The binder covers a broad face of its target, a UBC core domain-containing protein from Protostomia. Strands bearing hydrophobic and aromatic side chains form the middle of this face, bordered by proline-rich loops and a helix that carries charged residues.

Target sequence: MSGIALGRLAEERKAWRKDHPFGFVARPTKNPDGTLNLLNWECAIPGKKGTPWEGGLYKLRMLFKEDYPSSPPKCKYIITKLFA

The starting design is a helical minibinder of 93 residues: SKKLEMRMAQIEMMVSIMKDQLGGSKEDYDLIMDMGEDLLMAIMDDEKFEKTYKKYYKKFKKKFPGKGILVNMLMGQLKLMLQDYKEEMIKNQ

Predicted starting complex, target first:
Amino acid sequence: MSGIALGRLAEERKAWRKDHPFGFVARPTKNPDGTLNLLNWECAIPGKKGTPWEGGLYKLRMLFKEDYPSSPPKCKYIITKLFA
Amino acid sequence: SKKLEMRMAQIEMMVSIMKDQLGGSKEDYDLIMDMGEDLLMAIMDDEKFEKTYKKYYKKFKKKFPGKGILVNMLMGQLKLMLQDYKEEMIKNQ
Repeated sequence: MSGIALGRLAEERKAWRKDHPFGFVARPTKNPDGTLNLLNWECAIPGKKGTPWEGGLYKLRMLFKEDYPSSPPKCKYIITKLFA
Repeated sequence: SKKLEMRMAQIEMMVSIMKDQLGGSKEDYDLIMDMGEDLLMAIMDDEKFEKTYKKYYKKFKKKFPGKGILVNMLMGQLKLMLQDYKEEMIKNQ
């Protein structure tokens, strides 16, 4: 049922690990058994240089559905203290 | 309000980050700007907003092959910021 979504996300993880913008983070979480959960990713986007948010991070969680890539992931904030 | 102004400045910064990371041509920049404008115009109509978001998501996934995770995270963050902006608008009236 979710084989297409997992296959696509595995391909995208491989591409991300090979090349991504400096300072950006995107990584799958782990299931309780230690395997990767490709449907649940933790991400960070650095604030842009020259703005008040330079030096900070926008942290979010991406939650993918089994029909990915047909639907975008649902995103939620991860609480951060880096802007204090 | 100061909070509303700050939230719009953050949205503009995220659009700029999208242009930096996804854009390479005038066409790319125009598409990103069109998305931002269309989403903001739909911000008080949840059904129209979600339809617009999915429309641009499909366009970006097709236009930027190999950058799927970047599209996912930048569009996802932008949506969160737009939702915060909407909530702040409601608080102020």

Binder helix 4 lies across the strands, with helices 1 and 3 covering the flanks. All structures and binding changes described here are computational predictions, not experimental observations. Each round tests a mutation against the reference, meaning the best design so far.

## Round 1: Leu74

Q: What does p.Leu74Val, a shortening in binder helix 4, do to binding?

A: It is predicted to make little difference. Leucine rests against target Ile45, whereas valine only grazes Ile45 and Phe24. The looser fit seems tolerable, but the starting design remains the reference.

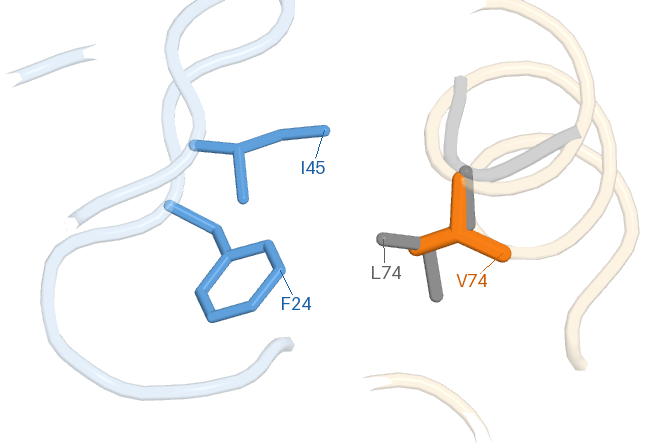
The p.Leu74Val site, with the old side chain in gray, the new one in orange and target Phe24 and Ile45 in blue. Only one of the repeated predictions is pictured each time, with dashes for its possible hydrogen bonds; the description keeps to bonds found in a majority of the models.

## Round 2: Asp46

Q: How does a proline in binder helix 3, p.Asp46Pro, fare?

A: Binding is expected to stay about the same. Neither residue makes lasting contact with the target. Proline often disturbs helices, yet no cost is apparent here. The mutation is not kept.

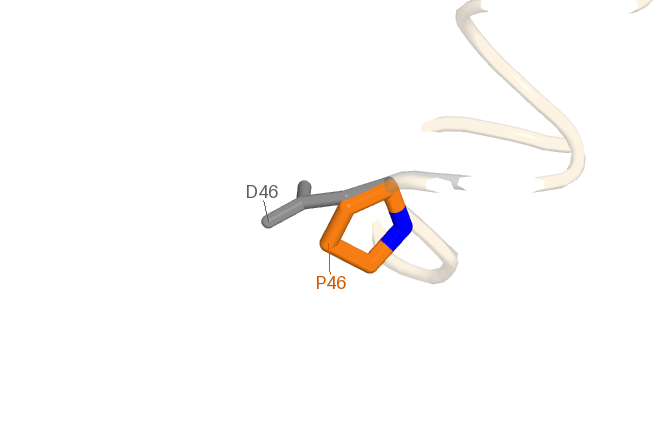
The p.Asp46Pro site, with no target residue near enough to draw.

## Round 3: Gly76

Q: What follows when p.Gly76Asp adds a side chain to binder helix 4?

A: It is predicted to diminish binding greatly. Glycine just brushes target Leu60 and Cys75, while aspartate presses against Met62 and Cys75. A polar group probably fits poorly where the helix runs so close to hydrophobic strand residues. Glycine stays.

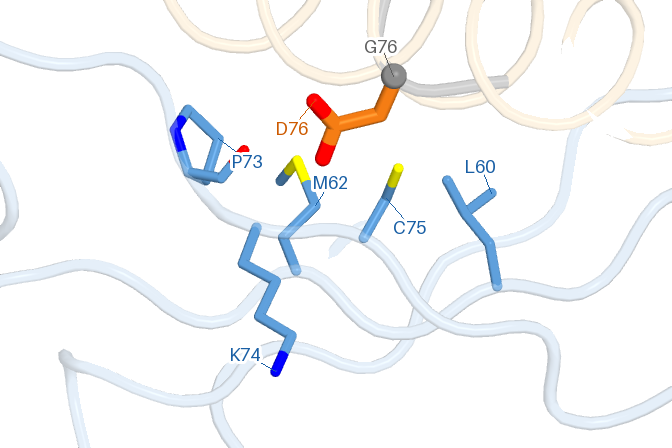
The p.Gly76Asp site among target Leu60, Met62, Pro73, Lys74 and Cys75.

## Round 4: Leu80

Q: One turn along that helix, what is the effect of p.Leu80Lys?

A: This is expected to hurt badly. Leucine spans target Cys75, Lys76 and Tyr77, but lysine keeps only Tyr77, and binder Asp84 stops resting on that ring. Lost packing, perhaps with repulsion from target Lys76, could explain the result. The reference stands.

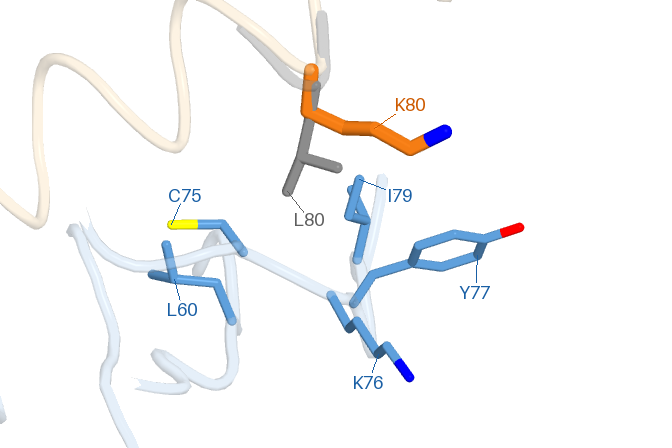
The p.Leu80Lys site with target Leu60, Cys75, Lys76, Tyr77 and Ile79.

## Round 5: Gln77

Q: Does p.Gln77Asp, also in binder helix 4, help or hurt?

A: It is expected to hurt. Glutamine lies against target Ile45 and Tyr58. The shorter aspartate keeps Ile45 but trades Tyr58 for contact and a hydrogen bond with target Tyr77. Meanwhile, binder Met14 loses target Ile45 and Tyr58. The new bond apparently cannot repay the lost packing, and glutamine is retained.

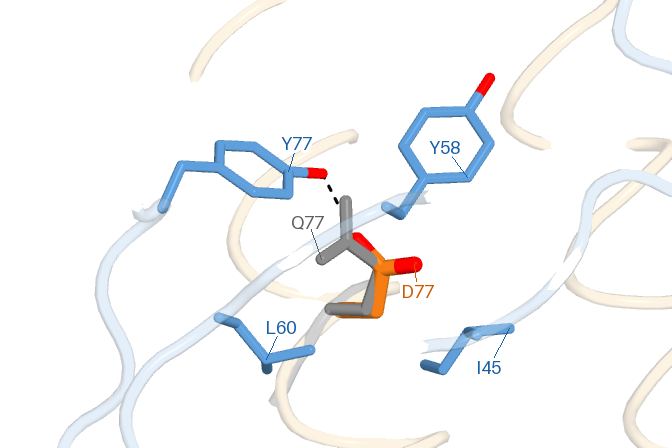
The p.Gln77Asp site beside target Ile45, Tyr58, Leu60 and Tyr77.

## Round 6: Leu80

Q: What about an uncharged polar residue at binder position 80, p.Leu80Gln?

A: The mutation is predicted to diminish binding sharply and is dropped. Like lysine, glutamine holds on to target Tyr77 while losing Cys75 and Lys76. Charge alone therefore seems insufficient to explain this position's sensitivity; leucine's hydrophobic shape probably matters.

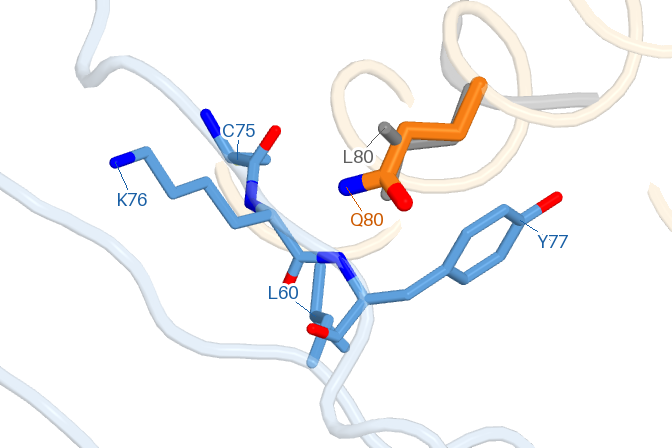
The p.Leu80Gln site facing target Leu60, Cys75, Lys76 and Tyr77.

## Round 7: Met14

Q: How does binder helix 1 respond to an aromatic ring, p.Met14Tyr?

A: The ring is expected to hurt binding, so methionine stays. Both side chains touch target Ile45 and Tyr58, leaving no direct explanation. Binder Met73 does shift from target Phe24 toward Ala26 and Met62, which may mean that the rigid ring unsettles nearby packing.

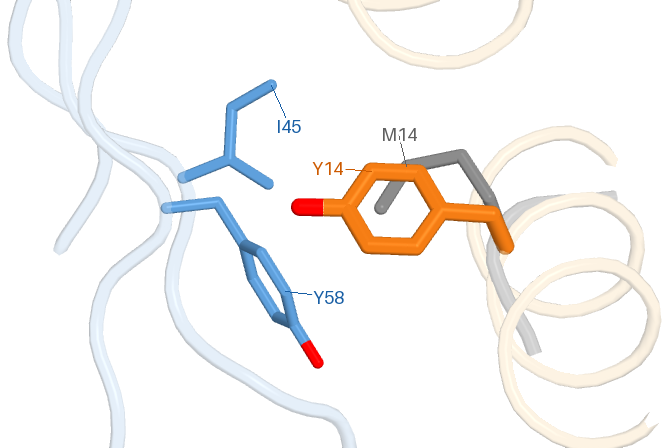
The p.Met14Tyr site next to target Ile45 and Tyr58.

## Round 8: Tyr57

Q: What comes of removing a hydroxyl from binder helix 3 with p.Tyr57Phe?

A: Predicted binding is essentially unchanged. Phenylalanine preserves tyrosine's contacts with target Ser71, Pro72 and Pro73 and adds Tyr68. Aromatic rings sit well against prolines, so the ring likely matters more than the hydroxyl. The reference keeps tyrosine.

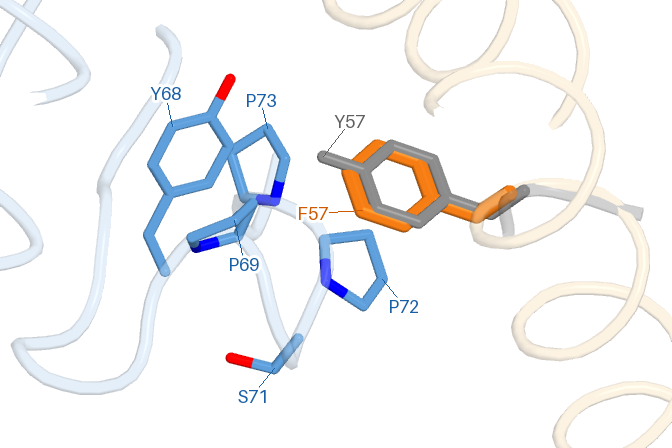
The p.Tyr57Phe site with target Tyr68, Pro69, Ser71, Pro72 and Pro73.

## Round 9: Ala9

Q: Does lengthening a side chain in binder helix 1, p.Ala9Gln, change anything?

A: It is expected neither to help nor to hurt. Alanine already meets target Trp53, and glutamine finds no further partner. There appears to be room here but no reward for this extra length, and alanine remains.

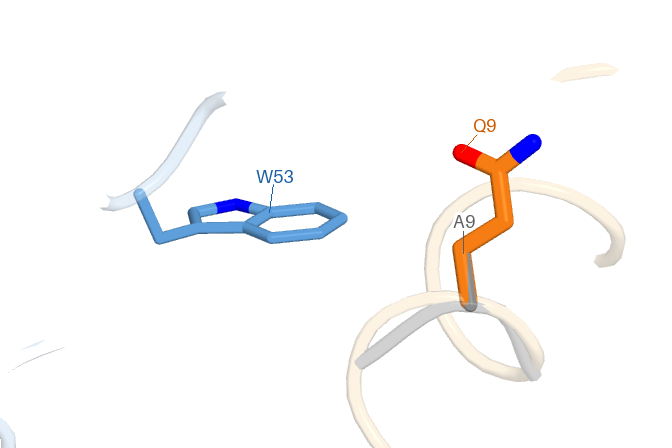
The p.Ala9Gln site beside target Trp53.

## Round 10: Ile69

Q: What happens when p.Ile69Gln puts an amide into binder helix 4?

A: It is predicted to diminish binding. Isoleucine nestles against target Glu12, Trp16 and Trp41. Glutamine gains a hydrogen bond to Glu12 and keeps Trp41, but leaves Trp16. Hydrophobic cover for the tryptophans seems worth more than that bond, so isoleucine stays.

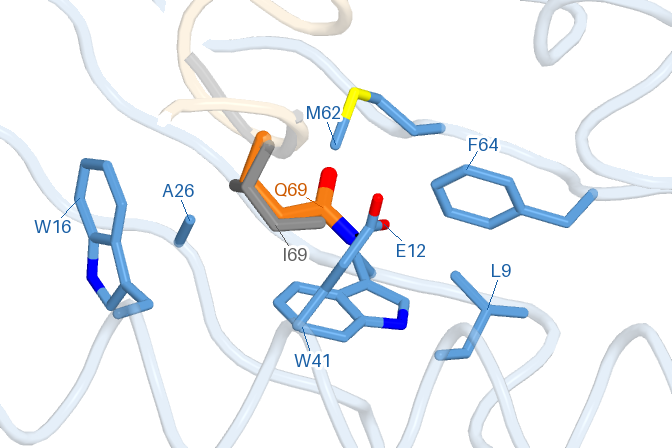
The p.Ile69Gln site amid target residues including Glu12, Trp16 and Trp41.

## Round 11: Gly76

Q: How does aspartate's neutral counterpart fare at binder position 76, in p.Gly76Asn?

A: Asparagine is expected to hurt severely and is set aside. It turns glycine's light touch on target Cys75 into firmer contact, but binder Leu80 loses target Lys76, and binder Asp84 no longer rests on target Tyr77. Since charged and neutral replacements both suffer, crowding is a plausible cause, although burying a polar group may contribute.

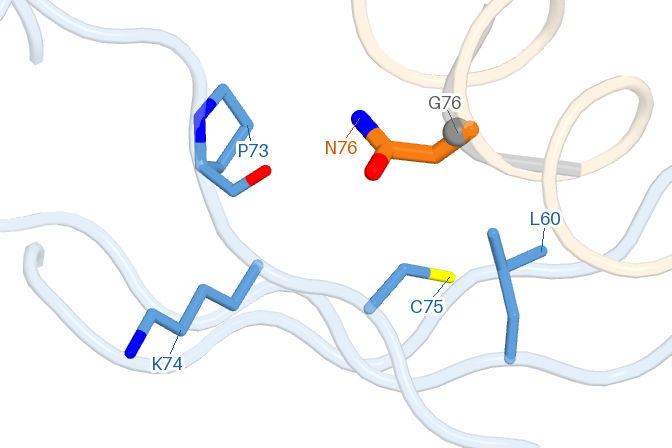
The p.Gly76Asn site near target Leu60, Pro73, Lys74 and Cys75.

## Round 12: Leu80

Q: What does a small side chain do in binder helix 4, with p.Leu80Ser?

A: It is predicted to diminish binding by a wide margin. Serine touches target Tyr77 and forms a hydrogen bond to the Cys75 backbone, but gives up leucine's packing against Cys75 and Lys76. The bond seems a poor substitute for nonpolar bulk. The reference is unchanged.

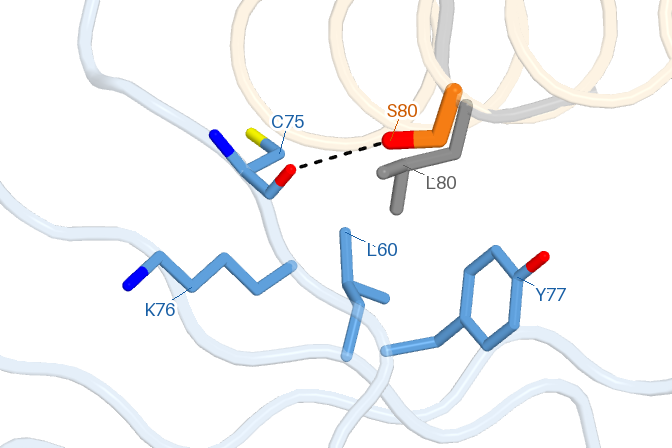
The p.Leu80Ser site with target Leu60, Cys75, Lys76 and Tyr77.

## Round 13: Lys61

Q: Does exchanging one positive residue for another in binder helix 3, p.Lys61Arg, matter?

A: Yes, it is predicted to boost binding, and this design becomes the reference. Arginine keeps lysine's salt bridge to target Glu12 and hydrogen bond to Tyr68, and remains near the like-charged Arg8. It also lies against Tyr68, plausibly because its flat guanidinium group suits an aromatic ring. That may outweigh binder Asn72 losing contact with target Phe64.

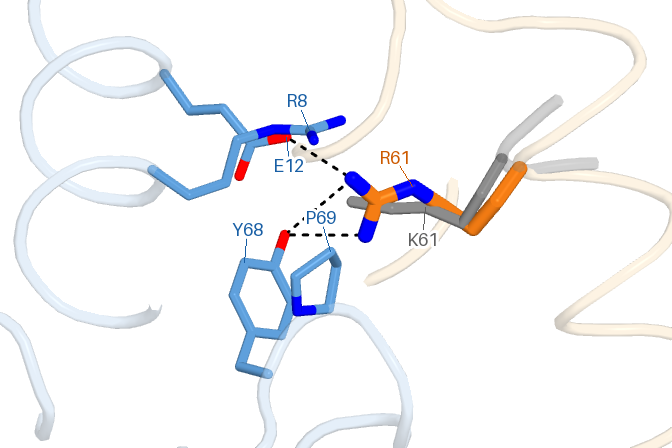
The p.Lys61Arg site among target Arg8, Glu12, Tyr68 and Pro69.

## Round 14: Leu74

Q: With Arg61 now in the binder, what does p.Leu74Gly do in helix 4?

A: Removing the side chain is expected to hurt. Glycine scarcely reaches target Ile45, which leucine contacts steadily. Valine also loosened this contact with no clear predicted cost, so the difference may lie in an emptier gap or in glycine's tendency to destabilize helices. Leucine is retained.

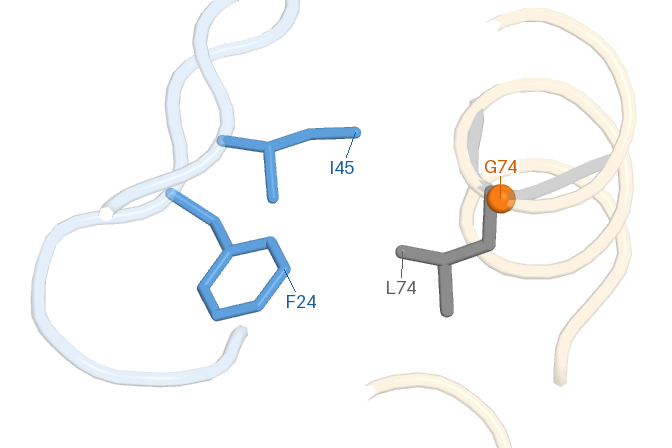
The p.Leu74Gly site beside target Phe24 and Ile45.

## Round 15: Met18

Q: What is the effect of p.Met18Phe in binder helix 1?

A: Predicted binding holds about level. Neither side chain engages the target consistently. Target Ile45 gains contact with binder Ile17 and loses it with binder Leu74, possibly an even trade. The mutation is not carried forward.

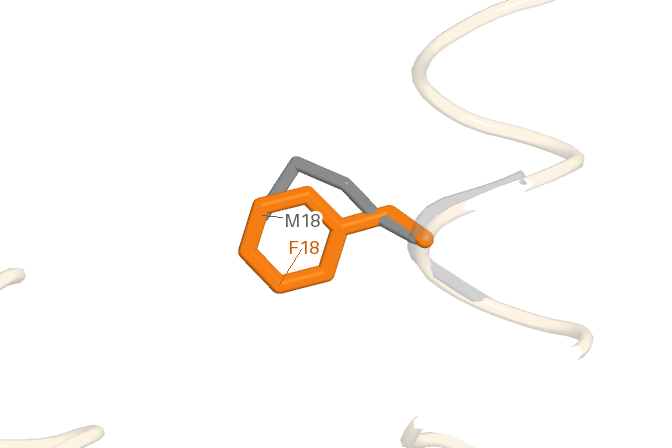
The p.Met18Phe site, with no target residue within drawing range.

## Round 16: Leu80

Q: How does a negative charge fare at binder position 80, in p.Leu80Glu?

A: It is expected to hurt greatly. Glutamate retains leucine's contacts with target Cys75 and Tyr77, but loses Lys76 and forms no salt bridge with it. Placing a carboxylate against this patch probably costs favorable interactions with water. Leucine stays.

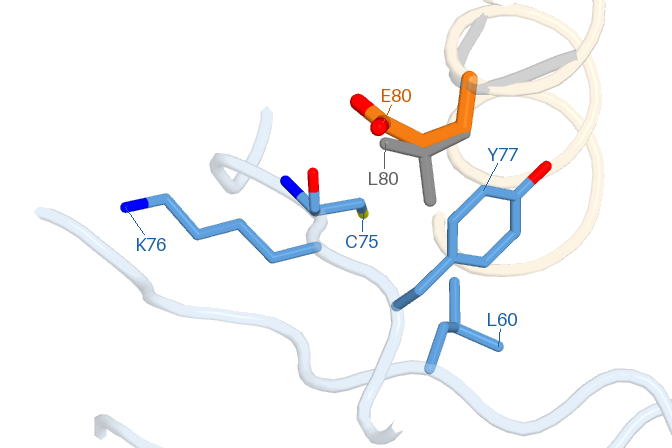
The p.Leu80Glu site opposite target Leu60, Cys75, Lys76 and Tyr77.

## Round 17: Leu80

Q: And a larger hydrophobic residue at the same position, p.Leu80Phe?

A: This is predicted to diminish binding, though less than the polar replacements. Of leucine's target partners, phenylalanine keeps only Tyr77, and binder Asp84 loses both its hydrogen bond and its packing with that residue. The site appears to select for shape as well as hydrophobicity. The reference stands.

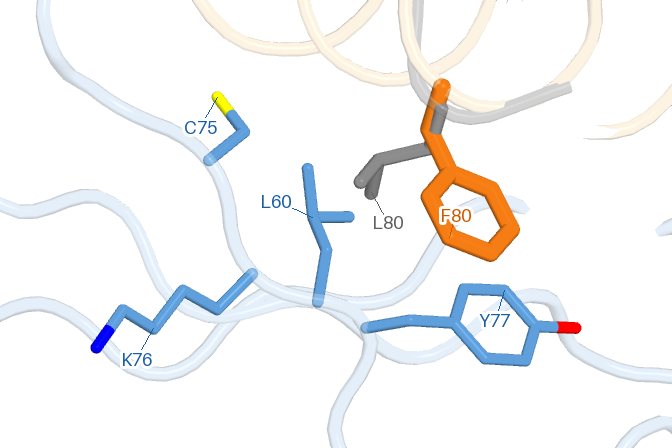
The p.Leu80Phe site with target Leu60, Cys75, Lys76 and Tyr77.

## Round 18: Gly23

Q: What does adding a methyl group to a binder loop, p.Gly23Ala, do?

A: It is expected to help, and Ala23 joins Arg61 in the new reference. Neither glycine nor alanine has a stable target partner, so contacts do not explain the gain. Alanine might restrict the loop's flexibility, but that is conjecture.

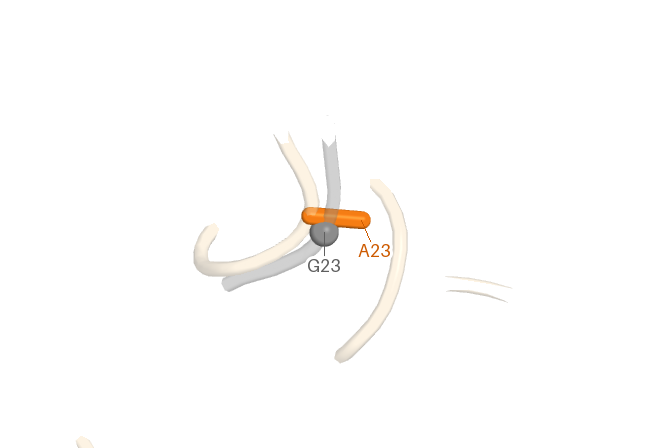
The p.Gly23Ala site, with no target residue close enough to show.

## Round 19: Asp20

Q: What comes of a longer acidic side chain in binder helix 1, p.Asp20Glu?

A: No appreciable change in binding is predicted. Both residues form a salt bridge with target Lys48, whose flexible side chain can presumably accommodate either length. Aspartate remains.

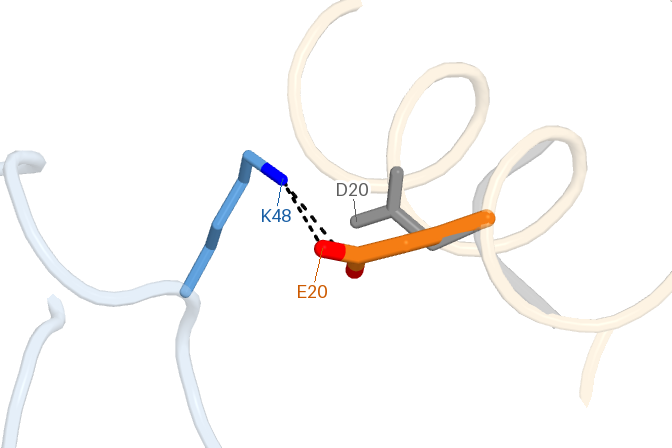
The p.Asp20Glu site next to target Lys48.

## The resulting design

The best design overall carries p.Gly23Ala + p.Lys61Arg, which together are predicted to boost binding greatly over the start.

Final sequence: SKKLEMRMAQIEMMVSIMKDQLAGSKEDYDLIMDMGEDLLMAIMDDEKFEKTYKKYYKKFRKKFPGKGILVNMLMGQLKLMLQDYKEEMIKNQ

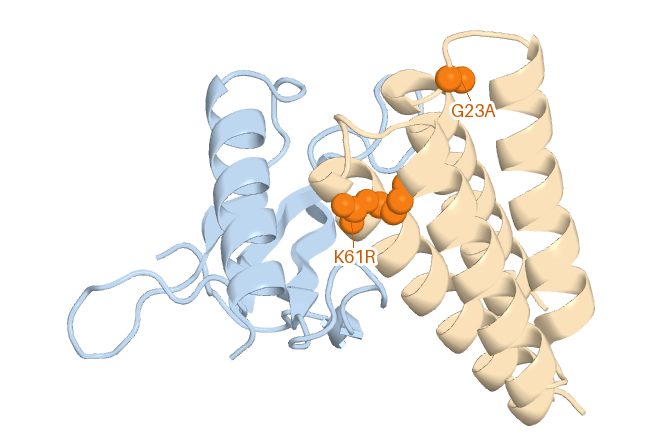
The whole final complex, with the target in pale blue, the binder in pale orange and the side chains from p.Gly23Ala + p.Lys61Arg as orange spheres.

## What this target wants

The predictions favor a closely fitted, largely hydrophobic helix 4. Binder Ile69 covers target Trp16 and Trp41, Gly76 leaves room beside the strands, and Leu80 spans target Cys75 to Tyr77. Binder position 74 accepts leucine or valine, and position 77 prefers glutamine to aspartate. Binder Met13, Leu70 and Met73 also make broad contact, though their importance is untested.

On the binder's flanks, the predictions favor methionine over tyrosine at position 14 and arginine over lysine at 61, facing target Glu12 and Tyr68. Tyrosine and phenylalanine serve equally at binder position 57, as does either acid at 20. Away from direct contact, alanine is preferred to glycine at 23.

The changes most strongly disfavored are aspartate or asparagine at binder position 76 and polar or charged residues at 80. Phenylalanine at 80, glycine at 74 and glutamine at 69 are also best avoided. On this surface, gaining a hydrogen bond at the expense of existing packing is repeatedly expected to hurt.